# An antibody Fv against Q58428, swap by swap

The target was the protein with UniProt accession Q58428.

Target sequence: SGGKDINYIEVNYEIKKGSLFPPGFVDCNENISYNDEVVLIKDDTFLGIGRALMSGFEMKKAKHGALVNIRNVKS

Starting Fv, numbered sequentially along each chain: VH: QITLKESGPTLVKPTQTLTLTCSFSGFSLTTSGMGVGWIRQPPGKALEWLALIYWDDDKYHTTSLKTRLTISKDTSKNQVVLTMTNMDPVDTATYYCAREYYDFWSGSDAFDIWGQGTTVTVSS VL: ELVLTQPPSVSAAPGQKVTISCSGSSSNIENNYVSWYQQLPGTAPKLLIYDNNKRPSGIPDRFSGSKSGTSATLGITGLQTGDEADYYCGTWDSYLRAYVFGGGTELTVL

Here is the predicted structure of the unmutated complex.
């Protein structure tokens, strides 16, 4: 469905421009590829837009390094 | 005082396996965020990161050498061991181990304390 | 080629200022913390700057670091002959899942 095609990343905190690191990550679409544009959400609420720094599959396993370059945060 | 010291053979022949041990004191590899890495430097050339192991046994290896490298730790002995297979003359270098602390919440990291290095020559 | 690019060499007179650049990408410098290492002739590297711009204890404040976008800069003021060394930037690369060093910069104090 439409949900499968969305490059979402679920986070556990209110984001700022900068970098998403693993402790703030909850879940994502595994099919995200490196350098894809992604939408960041928390509790089904849109928070902003970023760019993936690794695949979604790798994000789910990562313990080190930034996962997403957060480019825009909803005001 | 925090120290790390590399040990192992200084001369190996091509195709042999190199085993290097990093013996450290003044810290424990049981502390959250703590890691030990290996870096080499061929004569007159740049530093090359090789591998890293963390307190929770998470491991990383440079992609170009991943199939040749194994990194492991023995926390009871305060040691980290690097094994590199199929040595070649181009692998002649000084090999360093260094402590790294990773702050999971901020993403902060750095190799803050280095060993003196050990020079390994690969020659027939 | 190299993931992080540094000029091969820089030089300046004693007492002067020099900067050393380190150019990378969004997967490394832009989104991960940058460190700088000093390697004096015949010695092991030493941490000089961490977290982009912080100094470990014992490093004088004439050494400074900064970062903008995908580029990092080491600044050294009041140059001394004892500062002649190789300088390396280093950072984590999220895509490669590896730590990377720049190619190094040889500083000469004339």
């Amino acid at each position: 469905s439409g949900g499968k095609d969305i490059n979402y990343i679920e986070v556990n905190y209110e984001i700022k421009k900068g970098s998403l690191f693993p402790p703030g990550f909850v879940d994502c679409n595994e099919n995200i590829s490196y350098n894809d544009e992604v939408v960041l959400i928390k509790d089904d609420t849109f928070l902003g837009i970023g760019r993936a720094l690794m695949s979604g599959f790798e994000m789910k396993k990562a313990k080190h390094g930034a996962l997403v370059n957060i480019r825009n945060v909803k005001s | 005082q925090i120290t790390l010291k590399e040990s192992g053979p200084t001369l190996v022949k091509p195709t042999q396996t190199l085993t290097l041990t990093c013996s450290f004191s003044g810290f424990s590899l049981t502390t959250s965020g703590m890691g030990v890495g290996w870096i080499r430097q061929p004569p007159g050339k740049a530093l090359e990161w090789l591998a890293l192991i963390y307190w929770d046994d998470d491991k990383y290896h440079t992609t170009s050498l991943k199939t040749r490298l194994t990194i492991s730790k023995d926390t009871s002995k305060n040691q980290v061991v690097l094994t590199m297979t199929n040595m070649d003359p181009v692998d002649t270098a000084t090999y360093y181990c260094a402590r790294e602390y990773y702050d999971f919440w901020s993403g902060s990291d750095a190799f803050d304390i280095w060993g003196q290095g050990t020079t390994v020559t690969v020659s027939s | 080629e190299l993931v992080l690019t540094q000029p091969p060499s820089v030089s300046a007179a004693p007492g002067q200022k020099v900067t050393i650049s380190c150019s990378g990408s969004s997967s490394n410098i832009e989104n991960n913390y940058v460190s700088w290492y000093q390697q004096l002739p015949g010695t092991a590297p030493k941490l000089l700057i961490y977290d982009n711009n912080k100094r470990p204890s014992g490093i004088p404040d004439r050494f400074s670091g900064s970062k903008s976008g995908t580029s990092a800069t080491l600044g050294i003021t009041g140059l001394q002959t004892g500062d002649e060394a190789d300088y390396y930037c280093g950072t984590w690369d999220s895509y490669l899942r590896a730590y990377v060093f720049g190619g190094g910069t040889e500083l000469t104090v004339l």

All structures and binding changes described here were predicted by computation, not measured.

## The heavy chain at target P23 and H64

Round 1 paired heavy W105L with heavy D109Y, and the modelled interaction became far weaker. In CDR-H3, heavy W105 had rested on target P23, and heavy D109 had hydrogen-bonded to target H64. The variant could not be placed reliably, so its contacts were unknown. Losing a broad ring against proline, a carboxylate beside histidine, or both may have been responsible. The starting design remained the incumbent.

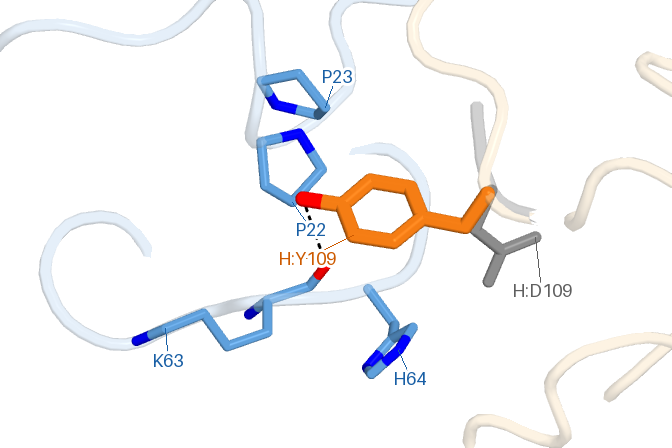
Heavy D109Y is shown near target P22, P23, K63 and H64 (blue), with the old binder overlaid on the new pose, the old side chain gray and the new one orange. The close-ups each come from a single predicted structure, whose polar contacts are dashed; the discussion ignores those that don't recur across predictions.

Heavy Y54D and heavy S108Y, in round 2, were probably disfavored by the calculation and were dropped. Heavy Y54, in CDR-H2, had both packed against and hydrogen-bonded to target H64, which the short aspartate hardly reached. Heavy 108 found no steady partner as either residue. Elsewhere, heavy D58 gained a salt bridge to target K63, and light Y33 settled against target F21.

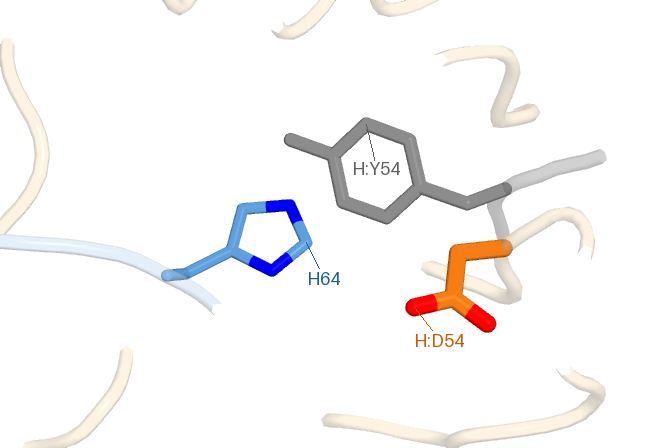
Heavy Y54D is shown beside target H64.

Round 3 combined heavy Y54D with light E30Y and light L96K. The modelled interaction grew slightly stronger, and all three swaps entered the incumbent. Light Y30, in CDR-L1, lay against target N69, which the glutamate had only grazed, while light 96 made no lasting contact. Target H64 lost its hydrogen bonds to heavy 54 and D109 but gained one to heavy E100. Target K63 acquired a salt bridge to heavy D58 and a backbone hydrogen bond to heavy Y102. That bridge appeared in both rounds introducing heavy Y54D, suggesting that removing the ring helped it form.

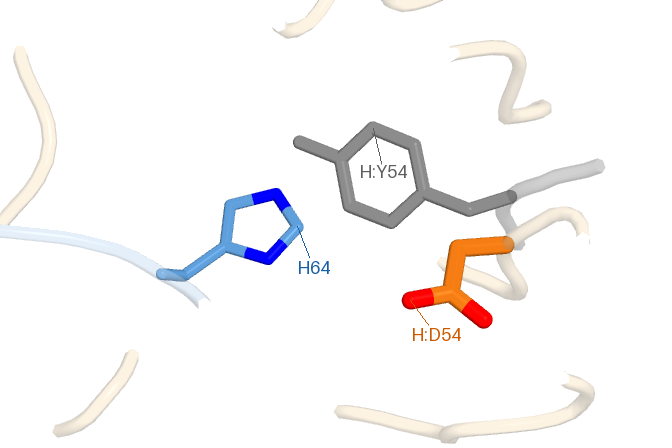
Target H64 is drawn with the heavy Y54D swap.

## Around target N69 and H64

With heavy L52H and light Y30E, round 4 left the modelled interaction about the same, and the incumbent stood. The new CDR-H2 histidine sat more fully against target H64 than leucine had, and heavy D109 recovered its hydrogen bond there. However, light E30 kept little contact with target N69, and heavy Y102 let go of target K63. The gains and losses may have cancelled.

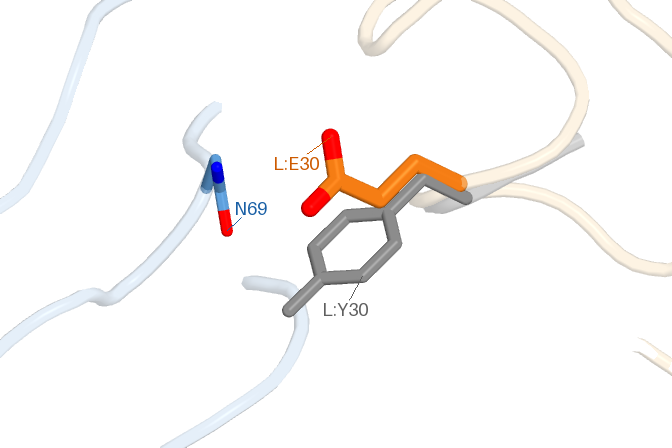
Light Y30E is shown next to target N69.

Round 5 tried heavy W55Y, heavy D109H and light Y30E, with no appreciable change in predicted binding. Neither aromatic at heavy 55 engaged the target steadily, and histidine at heavy 109 only brushed target H64, as aspartate had. Light 30 again gave up its packing against target N69, which suggested that this contact was dispensable. None of the swaps was kept.

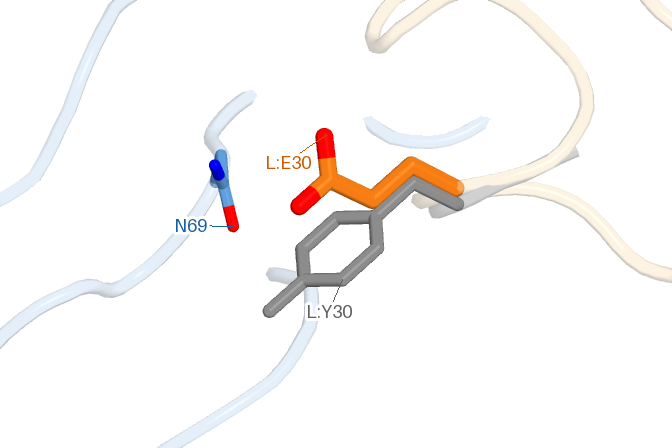
Target N69 appears alongside light Y30E.

In round 6, heavy D109E and light Y30E strengthened the modelled interaction, and both were carried forward. Glutamate, one methylene longer than aspartate, pressed against target H64 and hydrogen-bonded to it, whereas heavy D109 had scarcely made contact. Light E30, the starting residue, only skimmed target N69 and R71. The extra reach at heavy 109 was a plausible explanation, though that swap was never tested alone.

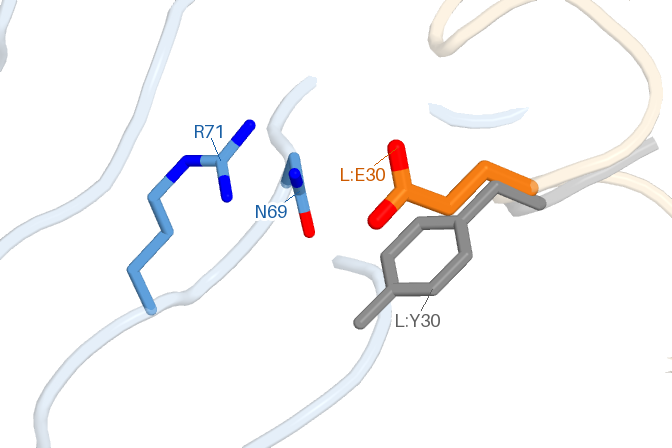
Light Y30E is drawn with target N69 and R71.

## CDR-H3 and the light loops at target F21, P22, P23 and Y34

Round 7 brought heavy W105Y, heavy E109D and light Y33W, a set that the calculation slightly disfavored. Tyrosine at heavy 105 still covered target P23, but the shortened heavy 109 lost its hydrogen bond and packing with target H64. The larger ring at light 33 remained marginal to target F21, so added bulk bought no extra contact. The incumbent was retained.

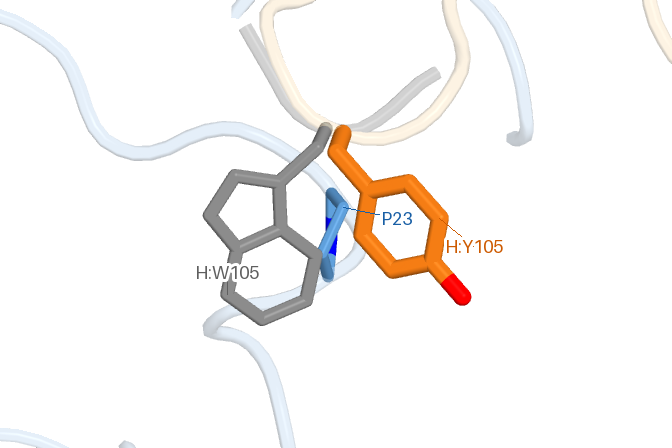
Heavy W105Y is shown at target P23.

Predicted binding held roughly level in round 8, after heavy W55H and heavy E109D, and neither was adopted. Heavy 55 still had no regular partner. Heavy D109 gave up the packing against target H64 but kept the hydrogen bond, while heavy Y102 lost its bond to the target K63 backbone. Either acid therefore seemed able to serve at heavy 109.

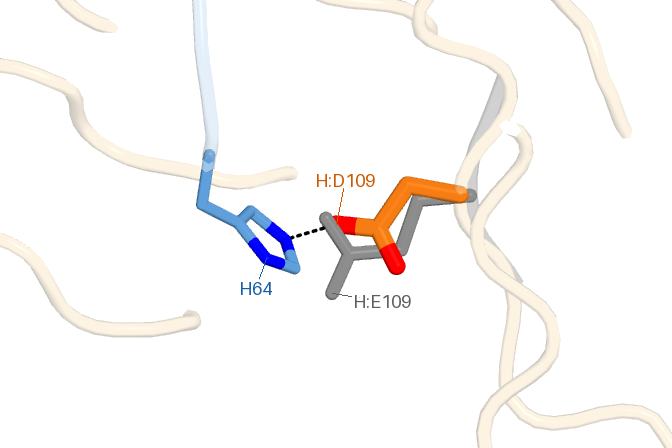
Heavy E109D is shown beside target H64.

Round 9 joined heavy S106E to heavy E109D; the modelled interaction weakened, and the pair was discarded. Heavy 106 only grazed target F21 before and after, and heavy D109 preserved both contacts with target H64. The losses lay elsewhere: heavy F104 against target P22, light N31 packing against target S19, and the bond from heavy Y102 to target K63. A charge beside the nonpolar target F21 may have unsettled the neighboring contacts.

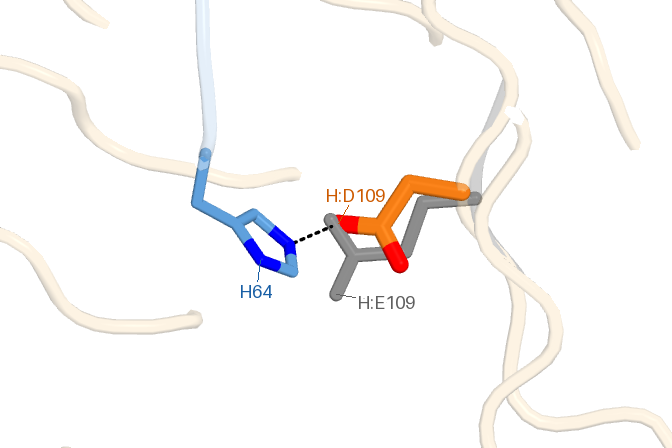
Target H64 is drawn with heavy E109D.

Heavy W105Y, heavy E109D and light Y95W made up round 10, which the calculation strongly disfavored. Light W95, in CDR-L3, still leaned on target Y34, and heavy D54 gained packing against target H64. However, heavy Y105 and D109 hardly reached target P23 and H64, respectively, and light N31 lost its packing against target S19. The same heavy swaps had accompanied only a slight decline in round 7, casting suspicion on the bulkier light W95. The incumbent stayed.

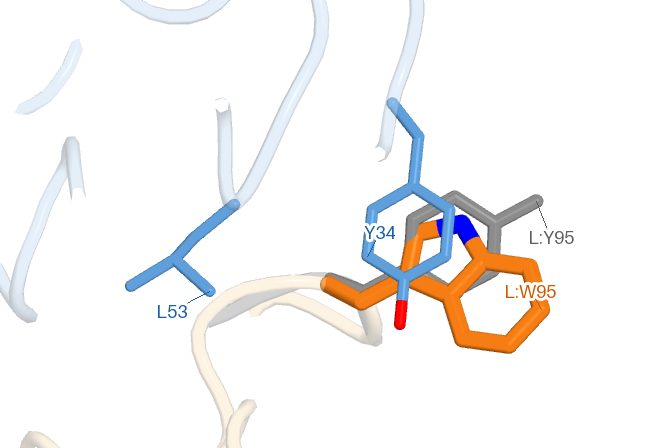
Light Y95W is shown with target Y34 and L53.

Round 11 introduced heavy F104Y, heavy E109D and light K96R. The modelled interaction became stronger, making this variant the incumbent. Heavy Y104 lay across target P22 and P23 just as phenylalanine had, an aromatic face being a good match for proline rings. Heavy D109 kept its hydrogen bond to target H64 without the packing, light 96 still had no steady contact, and heavy Y102 lost its bond to target K63. These contacts did not explain the gain.

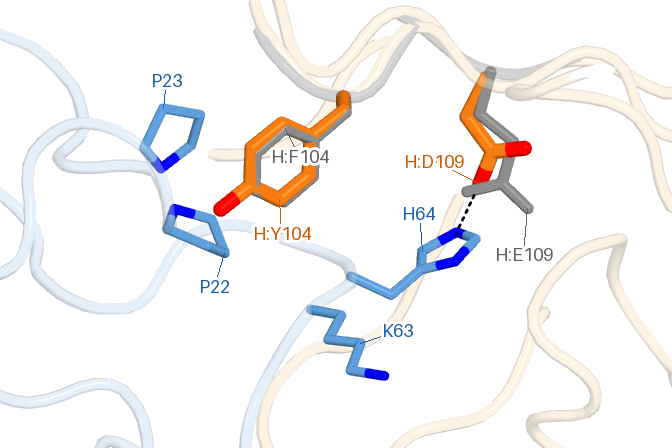
Heavy F104Y and heavy E109D appear with target P22, P23, K63 and H64.

## The rim and the target K63–A66 loop

The calculation was essentially indifferent to round 12, heavy W55Y with light S26T, so the incumbent was unchanged. In CDR-L1, light 26 traded faint contacts with target Y34 and L53 for packing against target N69. Heavy 55 stayed unengaged. Once more, covering target N69 seemed to matter little.

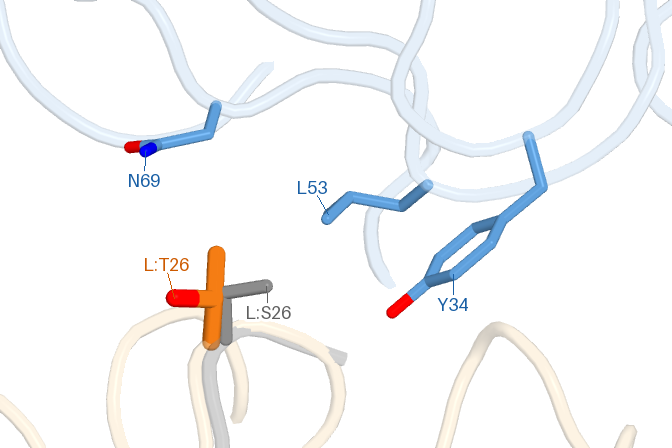
Light S26T is shown among target Y34, L53 and N69.

In round 13, heavy D109Y and light S94N left the modelled interaction far weaker and were rejected. Light N94 preserved the hydrogen bond to the target A66 backbone and added packing against target G65. Heavy Y109 rested on target H64 without aspartate's hydrogen bond. Heavy Y60 gained contacts with target H64, but heavy Y102 abandoned target H64 and G65 for the K63 backbone, and heavy Y104 left target P22. Both variants carrying heavy D109Y fared very poorly, suggesting that a large ring crowded this site, although neither isolated the swap.

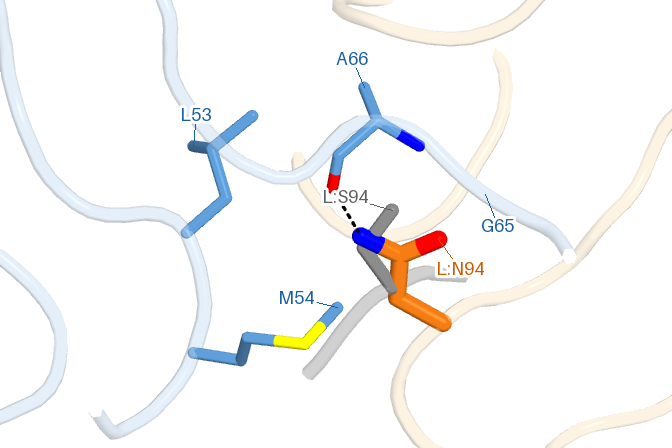
Light S94N is drawn with target L53, M54, G65 and A66.

Round 14 tested heavy S32K, heavy Y104F and light R96K, which together weakened predicted binding and were not kept. Neither heavy 32, in CDR-H1, nor light 96 held the target before or after. Heavy F104 still covered target P22 and P23, and heavy Y102 regained its bond to the target K63 backbone. The contacts left the decline unexplained, though it mirrored round 11, two of whose swaps had been reversed.

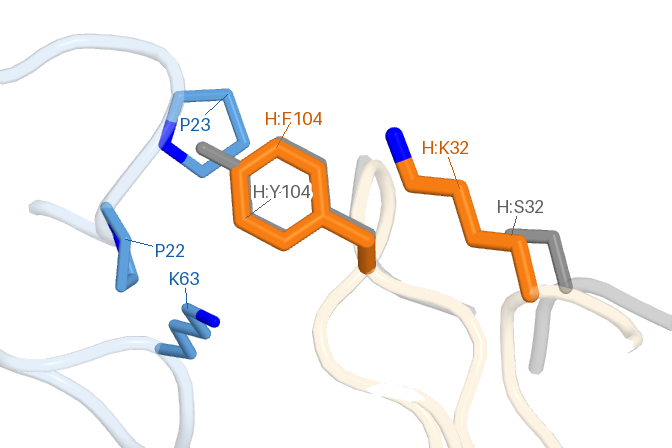
Heavy Y104F and heavy S32K appear with target P22, P23 and K63.

## The whole interface

The best design came from round 11 and differed from the start by heavy Y54D, heavy F104Y and light L96R. Its interface was confidently predicted, and its modelled interaction was far stronger than the starting one.

Final Fv: VH: QITLKESGPTLVKPTQTLTLTCSFSGFSLTTSGMGVGWIRQPPGKALEWLALIDWDDDKYHTTSLKTRLTISKDTSKNQVVLTMTNMDPVDTATYYCAREYYDYWSGSDAFDIWGQGTTVTVSS VL: ELVLTQPPSVSAAPGQKVTISCSGSSSNIENNYVSWYQQLPGTAPKLLIYDNNKRPSGIPDRFSGSKSGTSATLGITGLQTGDEADYYCGTWDSYRRAYVFGGGTELTVL

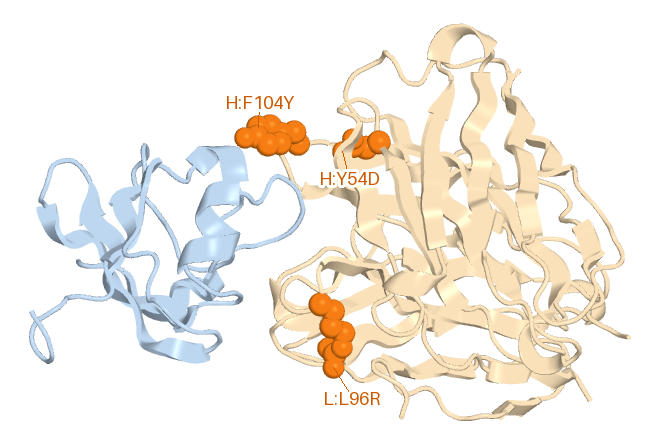
The final complex is shown with the target pale blue, the binder pale orange and the side chains changed from the start as orange spheres.

The predictions favored surrounding target H64 with acidic hydrogen-bond partners (heavy E100, and aspartate or glutamate at heavy 109) and aromatic rings (heavy Y102 and light W92), while heavy D56 and D58 paired with target K63. The favored design also set aromatics at heavy 104 and 105 against the target P22–P23 pair, and light Y95 against target Y34. Small polar residues completed the interface, with light N31 bonding to target S19, and light N32 and S94 to the target A66 backbone.

The calculation most disfavored combinations containing tyrosine at heavy 109, leucine at heavy 105 or tryptophan at light 95, and it also disfavored one with glutamate at heavy 106. Each of these arrived with other swaps, so their individual costs remained uncertain. Varying heavy 55 or adding packing at target N69 offered little predicted benefit.